# A nanobody against a DUF6993 domain

## The starting interface

The starting design is a nanobody resting on a mostly helical face of a DUF6993 domain-containing protein from Micrococcaceae.

Target: MATTSAVESTLKTLAAGNPKPDRETLRAALVSAGIPEANVEVSVSRTPTGLEVDAMEAAALAGESCVMGQIRDGGVVVTVLPVLATGKCFVGDSR

Starting nanobody: DVQLQASGGGSVQAGGSLRLSCVASQNLDPGTVLGWYRQVPGSQRERVALIFVENAAYAGSVEGRFTISRDNAKNSIYLQMNNLKPEDSAVYYCRALGSGSYWGQGTQVTVSS

Predicted complex (target, then binder):
Amino acid sequence: MATTSAVESTLKTLAAGNPKPDRETLRAALVSAGIPEANVEVSVSRTPTGLEVDAMEAAALAGESCVMGQIRDGGVVVTVLPVLATGKCFVGDSR
Amino acid sequence: DVQLQASGGGSVQAGGSLRLSCVASQNLDPGTVLGWYRQVPGSQRERVALIFVENAAYAGSVEGRFTISRDNAKNSIYLQMNNLKPEDSAVYYCRALGSGSYWGQGTQVTVSS
Repeated sequence: MATTSAVESTLKTLAAGNPKPDRETLRAALVSAGIPEANVEVSVSRTPTGLEVDAMEAAALAGESCVMGQIRDGGVVVTVLPVLATGKCFVGDSR
Repeated sequence: DVQLQASGGGSVQAGGSLRLSCVASQNLDPGTVLGWYRQVPGSQRERVALIFVENAAYAGSVEGRFTISRDNAKNSIYLQMNNLKPEDSAVYYCRALGSGSYWGQGTQVTVSS
């Protein structure tokens, strides 16, 4: 719950001033909100051609849950999902 | 482009204090994350402190000793460094992460034992 609120408020404030933050900025904002760096994952979605960033995605690991945040054109959606079997929040980190 | 000017470095004895300042040449977007980093010769820059809006976070090695703050009216951020140790000796850089990534020119901090 506290992690969900921290992710939501941080991403909403970030997106209001910077609607397409790069990965480093997204990570830094979440770390500034008190989420341990090891628990932060960031990812990007691209258009089908891969030429343009479609959405920015971030996750905060909180126990057995991942607090997932997506920024798309300044809009923010936050969802809580179970941690993956890999122990991570996003697919793509090799185990 | 944003120019960042860091100042306030110097030489102090261990246990002493310094306050670094960093001034931006223009207003920073509200979605800008600001920070202080440091680098010793031969190493990568390491993150020391971050501030975003009202939230601040610190590297474990400086927590409890360093305080980052900002003054939006002056487009400035500060790093208050207390109880300095020889291992804090480095060039300190301010950084703005926003619509672009910008670095200040760095200011030398030297702590003698």

Numbering is sequential along each chain, with no antibody scheme applied. All structures and outcomes here are computed, and none has been measured experimentally.

In CDR2, the binder's Phe52 lies against target Thr10, Thr13, Leu14 and Ala29. Nearby, binder Val33 covers target Ala28 and Ala29, Leu50 covers Ala28 and Val31, Asn55 meets Ala33, and Ala57 meets Val31 and Ser32. From CDR3, Leu97 rests on target Glu24 and Thr25, and Gly98 makes a backbone hydrogen bond to Asn18. Salt bridges join framework Arg47 to target Glu37, and binder Arg95 to target Glu24.

All mutations are in the binder. Each mutant is made from, and compared with, the best design so far: the incumbent.

## CDR1 and the neighbouring loops

The first mutant combines D29Y and L50A, and the predicted effect is strongly negative. In the incumbent, Asp29 grazes target Gly17 and Leu50 covers target Ala28 and Val31. The mutant has no reliable pose. Alanine may leave that nonpolar patch exposed, but the bulky tyrosine could also be responsible.

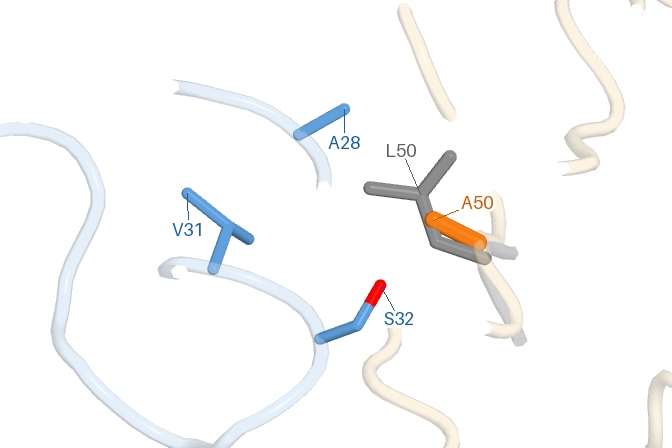
L50A beside target Ala28, Val31 and Ser32, with the old side chain gray, the new one orange and target residues blue. The close-ups each come from a single predicted structure, whose polar contacts are dashed; the discussion ignores those that don't recur across predictions.

P30S with G100R is predicted to be beneficial. Pro30 has no stable target contact, whereas serine lightly touches target Thr13 and Gly17. Position 100 makes no lasting contact as either residue. Removing proline's ring may let CDR1 settle closer, though such light contacts explain little. This mutant becomes the incumbent.

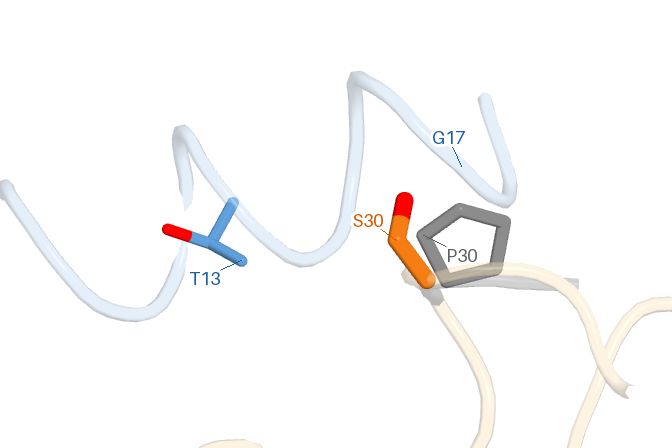
P30S with target Thr13 and Gly17.

G31N with L97M is predicted to be neutral. Gly31 only skims the target, while asparagine packs against target Gly17 and makes a backbone hydrogen bond to Asn18. Methionine keeps Leu97's contact with target Thr25 but trades Glu24 for Ala28. Binder Ser99 takes over Gly98's backbone bond to Asn18, Ser101 gains a hydrogen bond to target Asp22, and Arg95 loses its salt bridge. Gains and losses appear to cancel, and the incumbent stays.

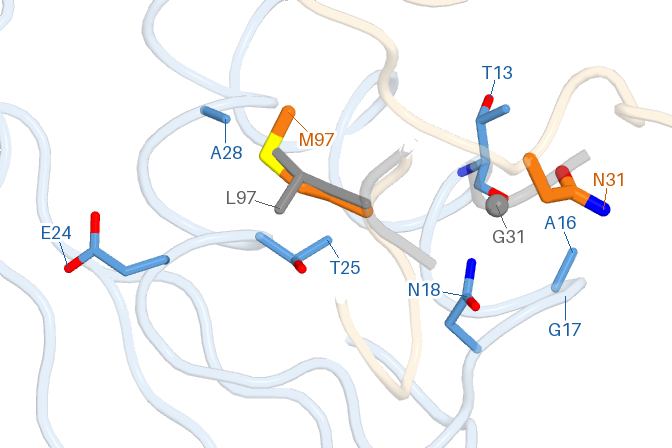
G31N and L97M among target residues including Gly17, Asn18, Glu24, Thr25 and Ala28.

## CDR2 and the helical face

D29E and F52W together are predicted to weaken binding greatly. Glutamate preserves the charge of Asp29 beside target Gly17, while tryptophan enlarges the ring lying on target Thr10, Thr13, Leu14 and Ala29. No dependable pose emerges, possibly because the larger ring does not fit there.

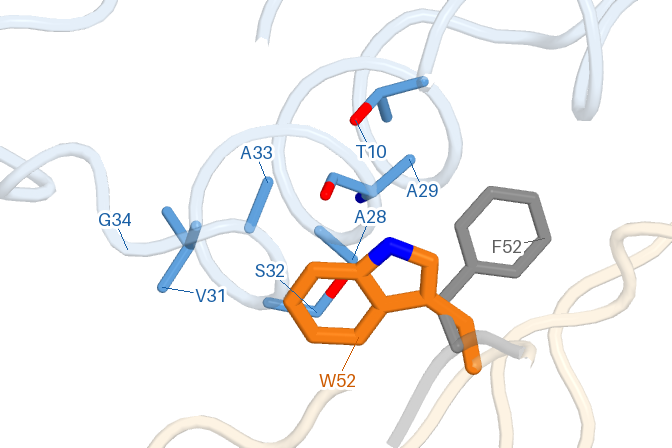
F52W laid onto the incumbent's pose, near target Thr10, Ala29, Ser32 and Ala33.

Pairing S30K with F52W is also predicted to be highly deleterious. Lysine replaces a small residue close to target Thr13 and Gly17, and the placement is again uncertain. Tryptophan is common to this mutant and the previous one, which makes it the likelier cause, although it is never tested alone.

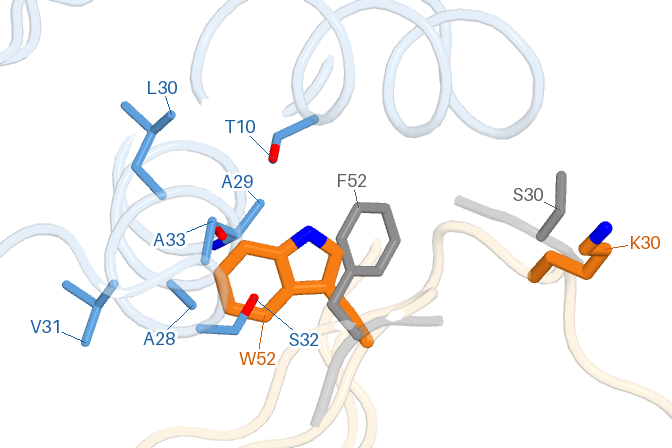
F52W and S30K laid onto the incumbent's pose, with target residues including Thr10, Ala29 and Ser32.

For D29Q with F52R, the predicted effect is sharply negative. Glutamine removes a charge near target Gly17, and arginine adds one where phenylalanine covered target Leu14 and Ala29. No convincing complex forms in the model. Burying a charge without a partner is generally costly, and that may apply here.

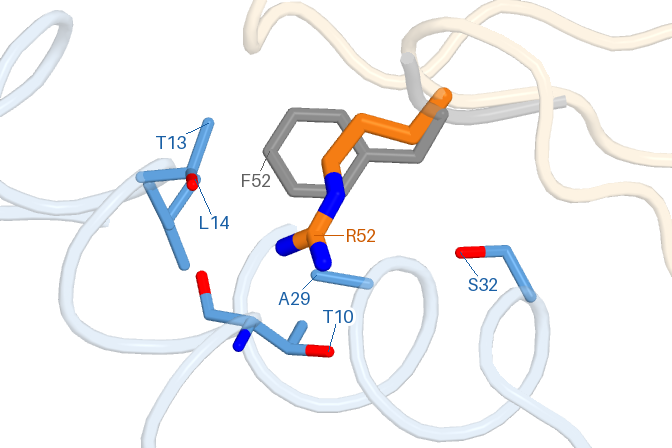
F52R laid onto the incumbent's pose, near target Thr10, Thr13, Leu14 and Ala29.

A56V with A57P is predicted to weaken binding. Valine loses Ala56's light touch on target Ser32, and proline keeps Ala57's contact with Ser32 but leaves Val31. Elsewhere, binder Arg47, Asn55 and Leu97 gain packing on target Val31, Ser32 and Ala28 respectively, while Arg95 loses its salt bridge. Proline restricts the backbone and lacks an amide hydrogen, so it may suit this stretch poorly.

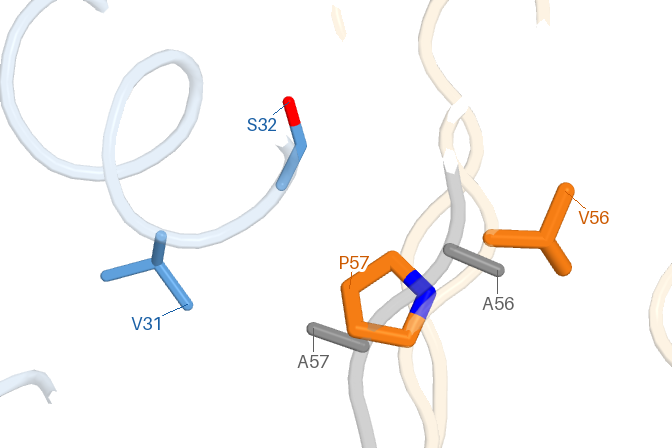
A57P and A56V with target Val31 and Ser32.

F52R with L97D has a large negative predicted effect. Both mutations swap a nonpolar contact residue for a charged one, and the binder cannot be placed with confidence. Beyond the loss of the ring, aspartate may be repelled by target Glu24, on which Leu97 rests.

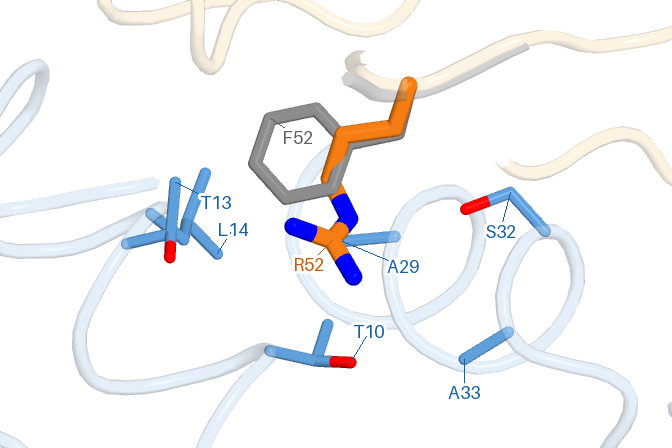
F52R laid onto the incumbent's pose, with target residues including Thr13, Leu14, Ala29 and Ala33.

The triple mutant D29A, G31W and F52N is predicted to be severely deleterious. It trims Asp29, puts a large ring where Gly31 skims target Gly17 and Asn18, and replaces Phe52 with a small polar amide. No trustworthy pose results. Crowding at 31 and lost packing at 52 are both plausible causes.

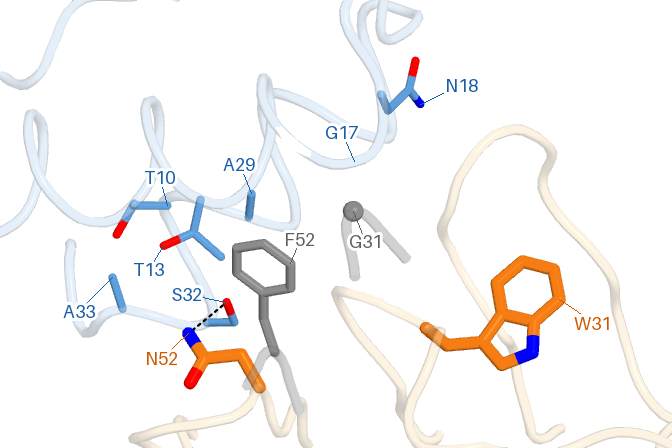
F52N and G31W with target residues including Thr13, Gly17, Asn18 and Ala29.

D29F with G31I is predicted to weaken binding considerably. Phenylalanine loses Asp29's slight contact with target Gly17. Isoleucine packs there instead, but lacks Gly31's light contacts with target Thr13, Leu14, Asn18 and Thr25. Extra hydrophobic bulk in CDR1 thus buys little, though these changes hardly explain so large a drop.

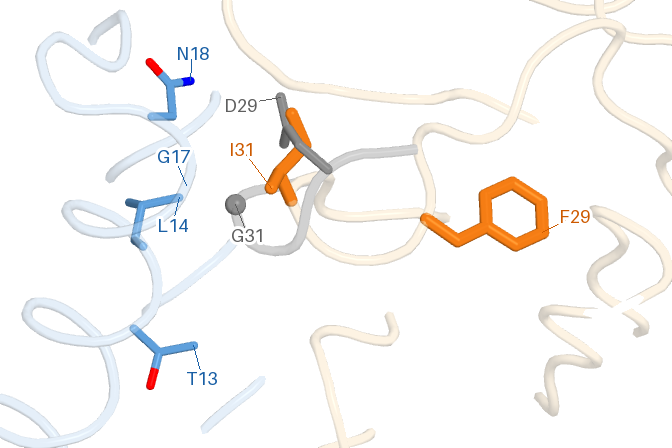
G31I and D29F with target Thr13, Leu14, Gly17 and Asn18.

With S30N and F52S, the predicted effect is strongly negative. Asparagine is a modest change beside target Thr13 and Gly17, but serine is probably too small and polar to cover Phe52's site. The model finds no reliable arrangement for the complex.

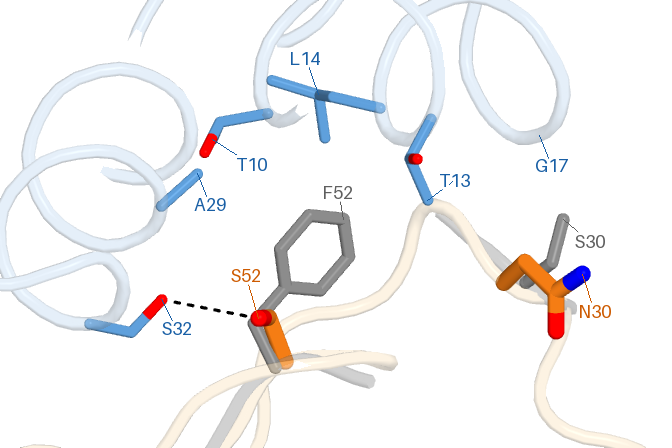
F52S and S30N with target residues including Thr10, Thr13, Leu14, Gly17 and Ala29.

D29S, L50W and N55Y together are predicted to be deleterious. Serine turns Asp29's light touch into packing and a hydrogen bond with the backbone of target Gly17. Tryptophan covers target Ala28 and Val31 as leucine does. Tyrosine keeps target Ala33 and adds Ser32, which binder Ala57 loses. The contacts do not explain the decline, a reminder that new contacts need not improve a design.

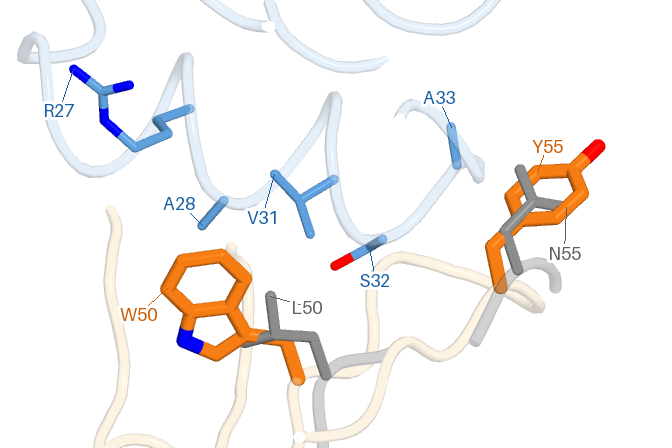
L50W and N55Y with target Arg27, Ala28, Val31, Ser32 and Ala33.

A56I with A57N is predicted to strengthen binding. Isoleucine, like Ala56, only brushes target Ser32. Asparagine retains Ala57's packing on target Val31 and Ser32 and adds a hydrogen bond to the Val31 backbone, which an amide side chain is well suited to make. Binder Arg47 gains packing on Val31, while Asn55 gains packing on Ser32 and a hydrogen bond to target Thr10. These gains seem to outweigh the loss of Arg95's salt bridge. This mutant is the new incumbent.

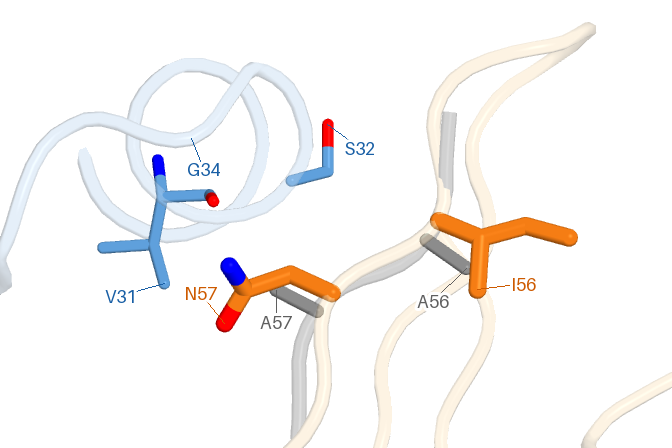
A57N and A56I with target Val31, Ser32 and Gly34.

Combining G31N, L50F and N55T is predicted to be highly deleterious, and leaves the pose unresolved. Asn31 appeared earlier in a neutral mutant, so suspicion leans toward CDR2. Phenylalanine may fit target Ala28, Val31 and Ser32 less well than Leu50, and the shorter threonine may not reach target Thr10 as Asn55 does.

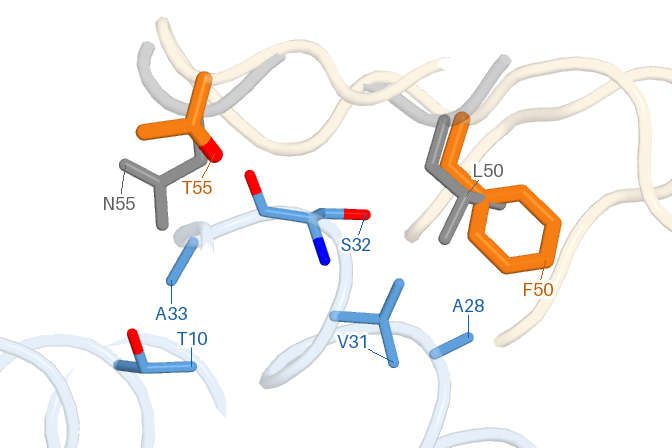
N55T and L50F with target Thr10, Ala28, Val31, Ser32 and Ala33.

For F52L with N57Y, the predicted effect is neutral. Leucine holds target Thr13 and Ala29 but gives up Thr10 and Leu14. Tyrosine packs on target Val31 without Asn57's hydrogen bond or Ser32 contact, and binder Arg47 leaves Val31. The contacts do not show why these losses cost so little, but position 52 apparently need not be aromatic. The incumbent is retained.

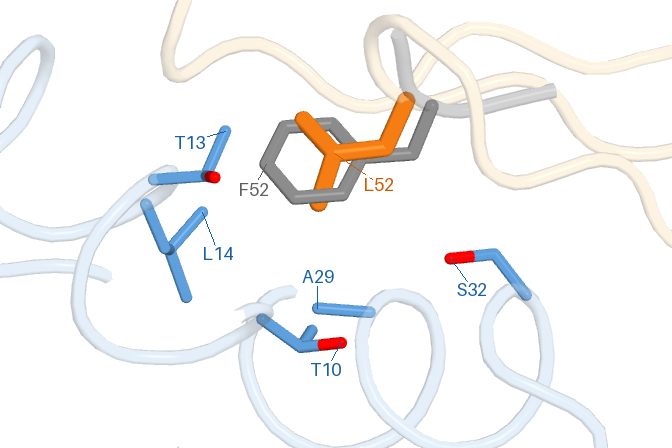
F52L with target Thr10, Thr13, Leu14, Ala29 and Ser32.

## CDR3 and its surroundings

F52I with S101R is predicted to weaken binding greatly, and yields no credible pose. In the incumbent, Ser101 hydrogen-bonds to target Asp22, and arginine may be too long for that position despite its complementary charge. Isoleucine, which branches closer to the backbone than leucine, may also fit Phe52's site poorly.

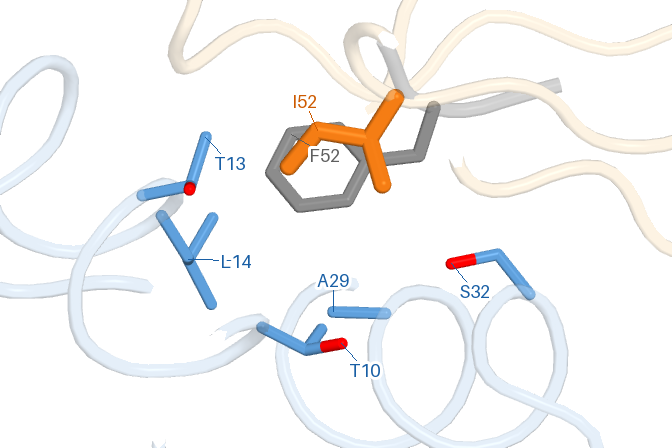
F52I with target Thr10, Thr13, Leu14, Ala29 and Ser32.

The predicted effect of V53Y with R95Y is heavily negative. Val53 only grazes target Thr13, and Arg95 now only grazes target Glu24, yet the mutant cannot be placed reliably. The rings may crowd the interface or reshape the loops; such slight contacts do not settle the cause.

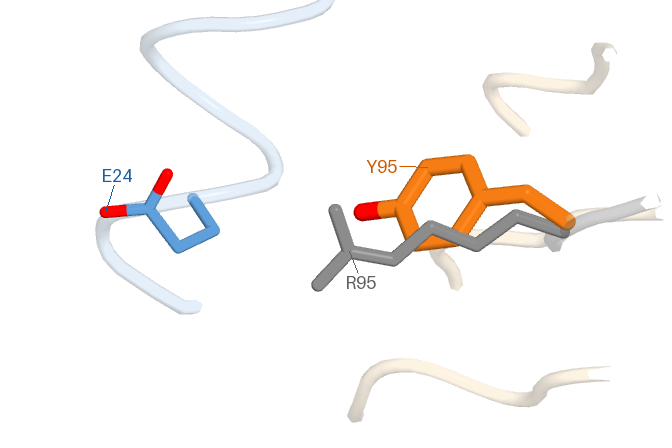
R95Y laid onto the incumbent's pose, near target Glu24.

R95E, S99G and S101G together are predicted to be strongly deleterious. None of these positions keeps a stable target contact: Arg95's touch on Glu24, Ser99's on the Asn18–Asp22 loop and Ser101's bond to Asp22 all disappear. Binder Arg47 also leaves target Val31, and Leu97 leaves Glu24. Glutamate may repel Glu24, and the glycines may loosen CDR3.

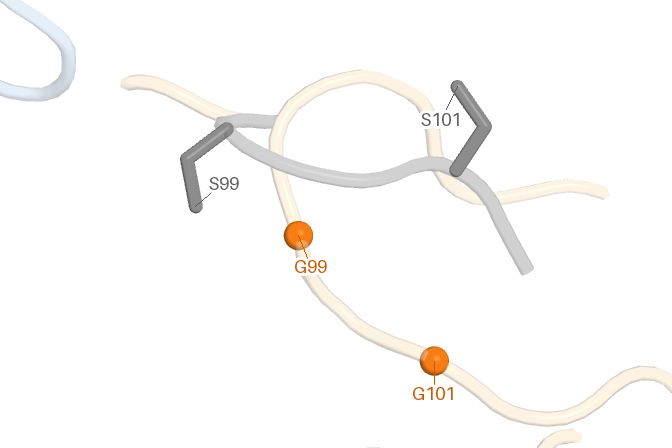
S99G and S101G, with the incumbent laid onto the new pose and no target residue close enough to draw.

L97M, G98Q and S99E together are predicted to be beneficial. Methionine keeps Leu97's packing on target Thr25 and Ala28 but leaves Glu24. Glutamine preserves Gly98's backbone hydrogen bonds to target Asn18 and Thr25. Glutamate, like Ser99, lightly touches target Asn18, Lys20, Pro21 and Asp22. Replacing glycine may steady the loop, and Glu99 may feel Lys20's positive charge, but no new contact explains the gain. This mutant becomes the incumbent.

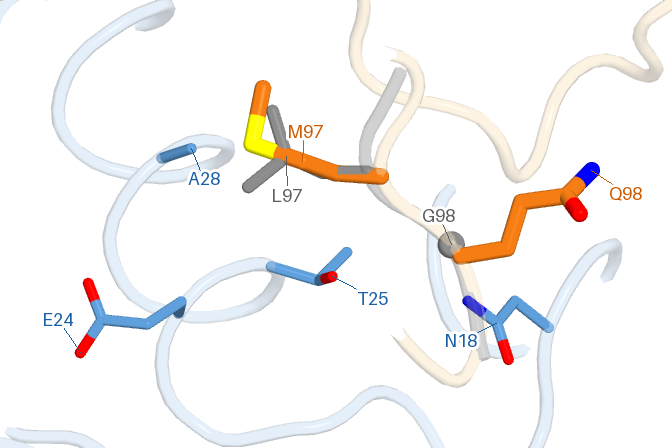
G98Q and L97M with target Asn18, Glu24, Thr25 and Ala28.

## The complete interface

That last incumbent is the best design overall, carrying P30S, A56I, A57N, L97M, G98Q, S99E and G100R. It has a confidently modelled interface and is predicted to bind much more strongly than the starting nanobody.

Final nanobody: DVQLQASGGGSVQAGGSLRLSCVASQNLDSGTVLGWYRQVPGSQRERVALIFVENINYAGSVEGRFTISRDNAKNSIYLQMNNLKPEDSAVYYCRAMQERSYWGQGTQVTVSS

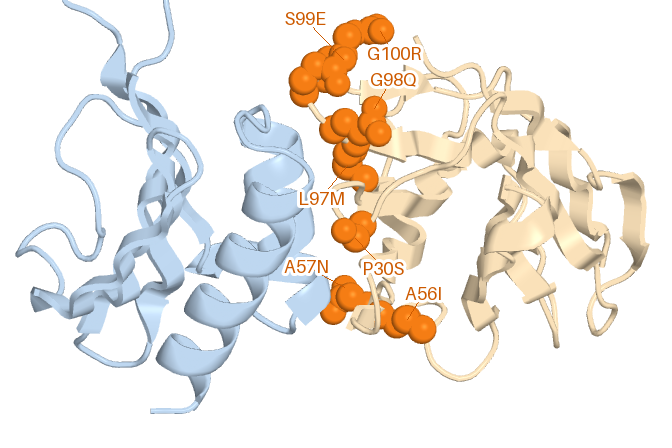
The final complex, with the target pale blue, the binder pale orange and side chains that differ from the start as orange spheres.

## What this target wants from a binder

The predictions favor well-fitted nonpolar side chains on the helical face: binder Val33 on target Ala28 and Ala29, Leu50 on Ala28, Val31 and Ser32, and Phe52 on Thr10, Thr13, Leu14 and Ala29. Leucine at 52 is tolerated alongside N57Y, whereas mutants with tryptophan, isoleucine, arginine, asparagine or serine there all fare far worse.

At the edge, they favor asparagine at binder positions 55 and 57, covering target Val31 to Ala33. The hydrogen bonds these residues make along the way are not evident in the final model, so their packing is the steadier feature. Binder Arg47 keeps its salt bridge to target Glu37, while that between Arg95 and target Glu24 appears dispensable.

In CDR3, the predictions favor methionine or leucine at 97, over target Thr25 and Ala28, and a backbone at 98 placed to hydrogen-bond with target Asn18 and Thr25, as in the Gln98–Glu99 loop. In CDR1, they favor Asp29 followed by small residues.

They disfavor proline at 57, aspartate at 97, bulky hydrophobic residues at 31, and replacing Leu50 or Arg95. Every mutant here combines mutations, so these preferences are inferences from combinations rather than isolated effects.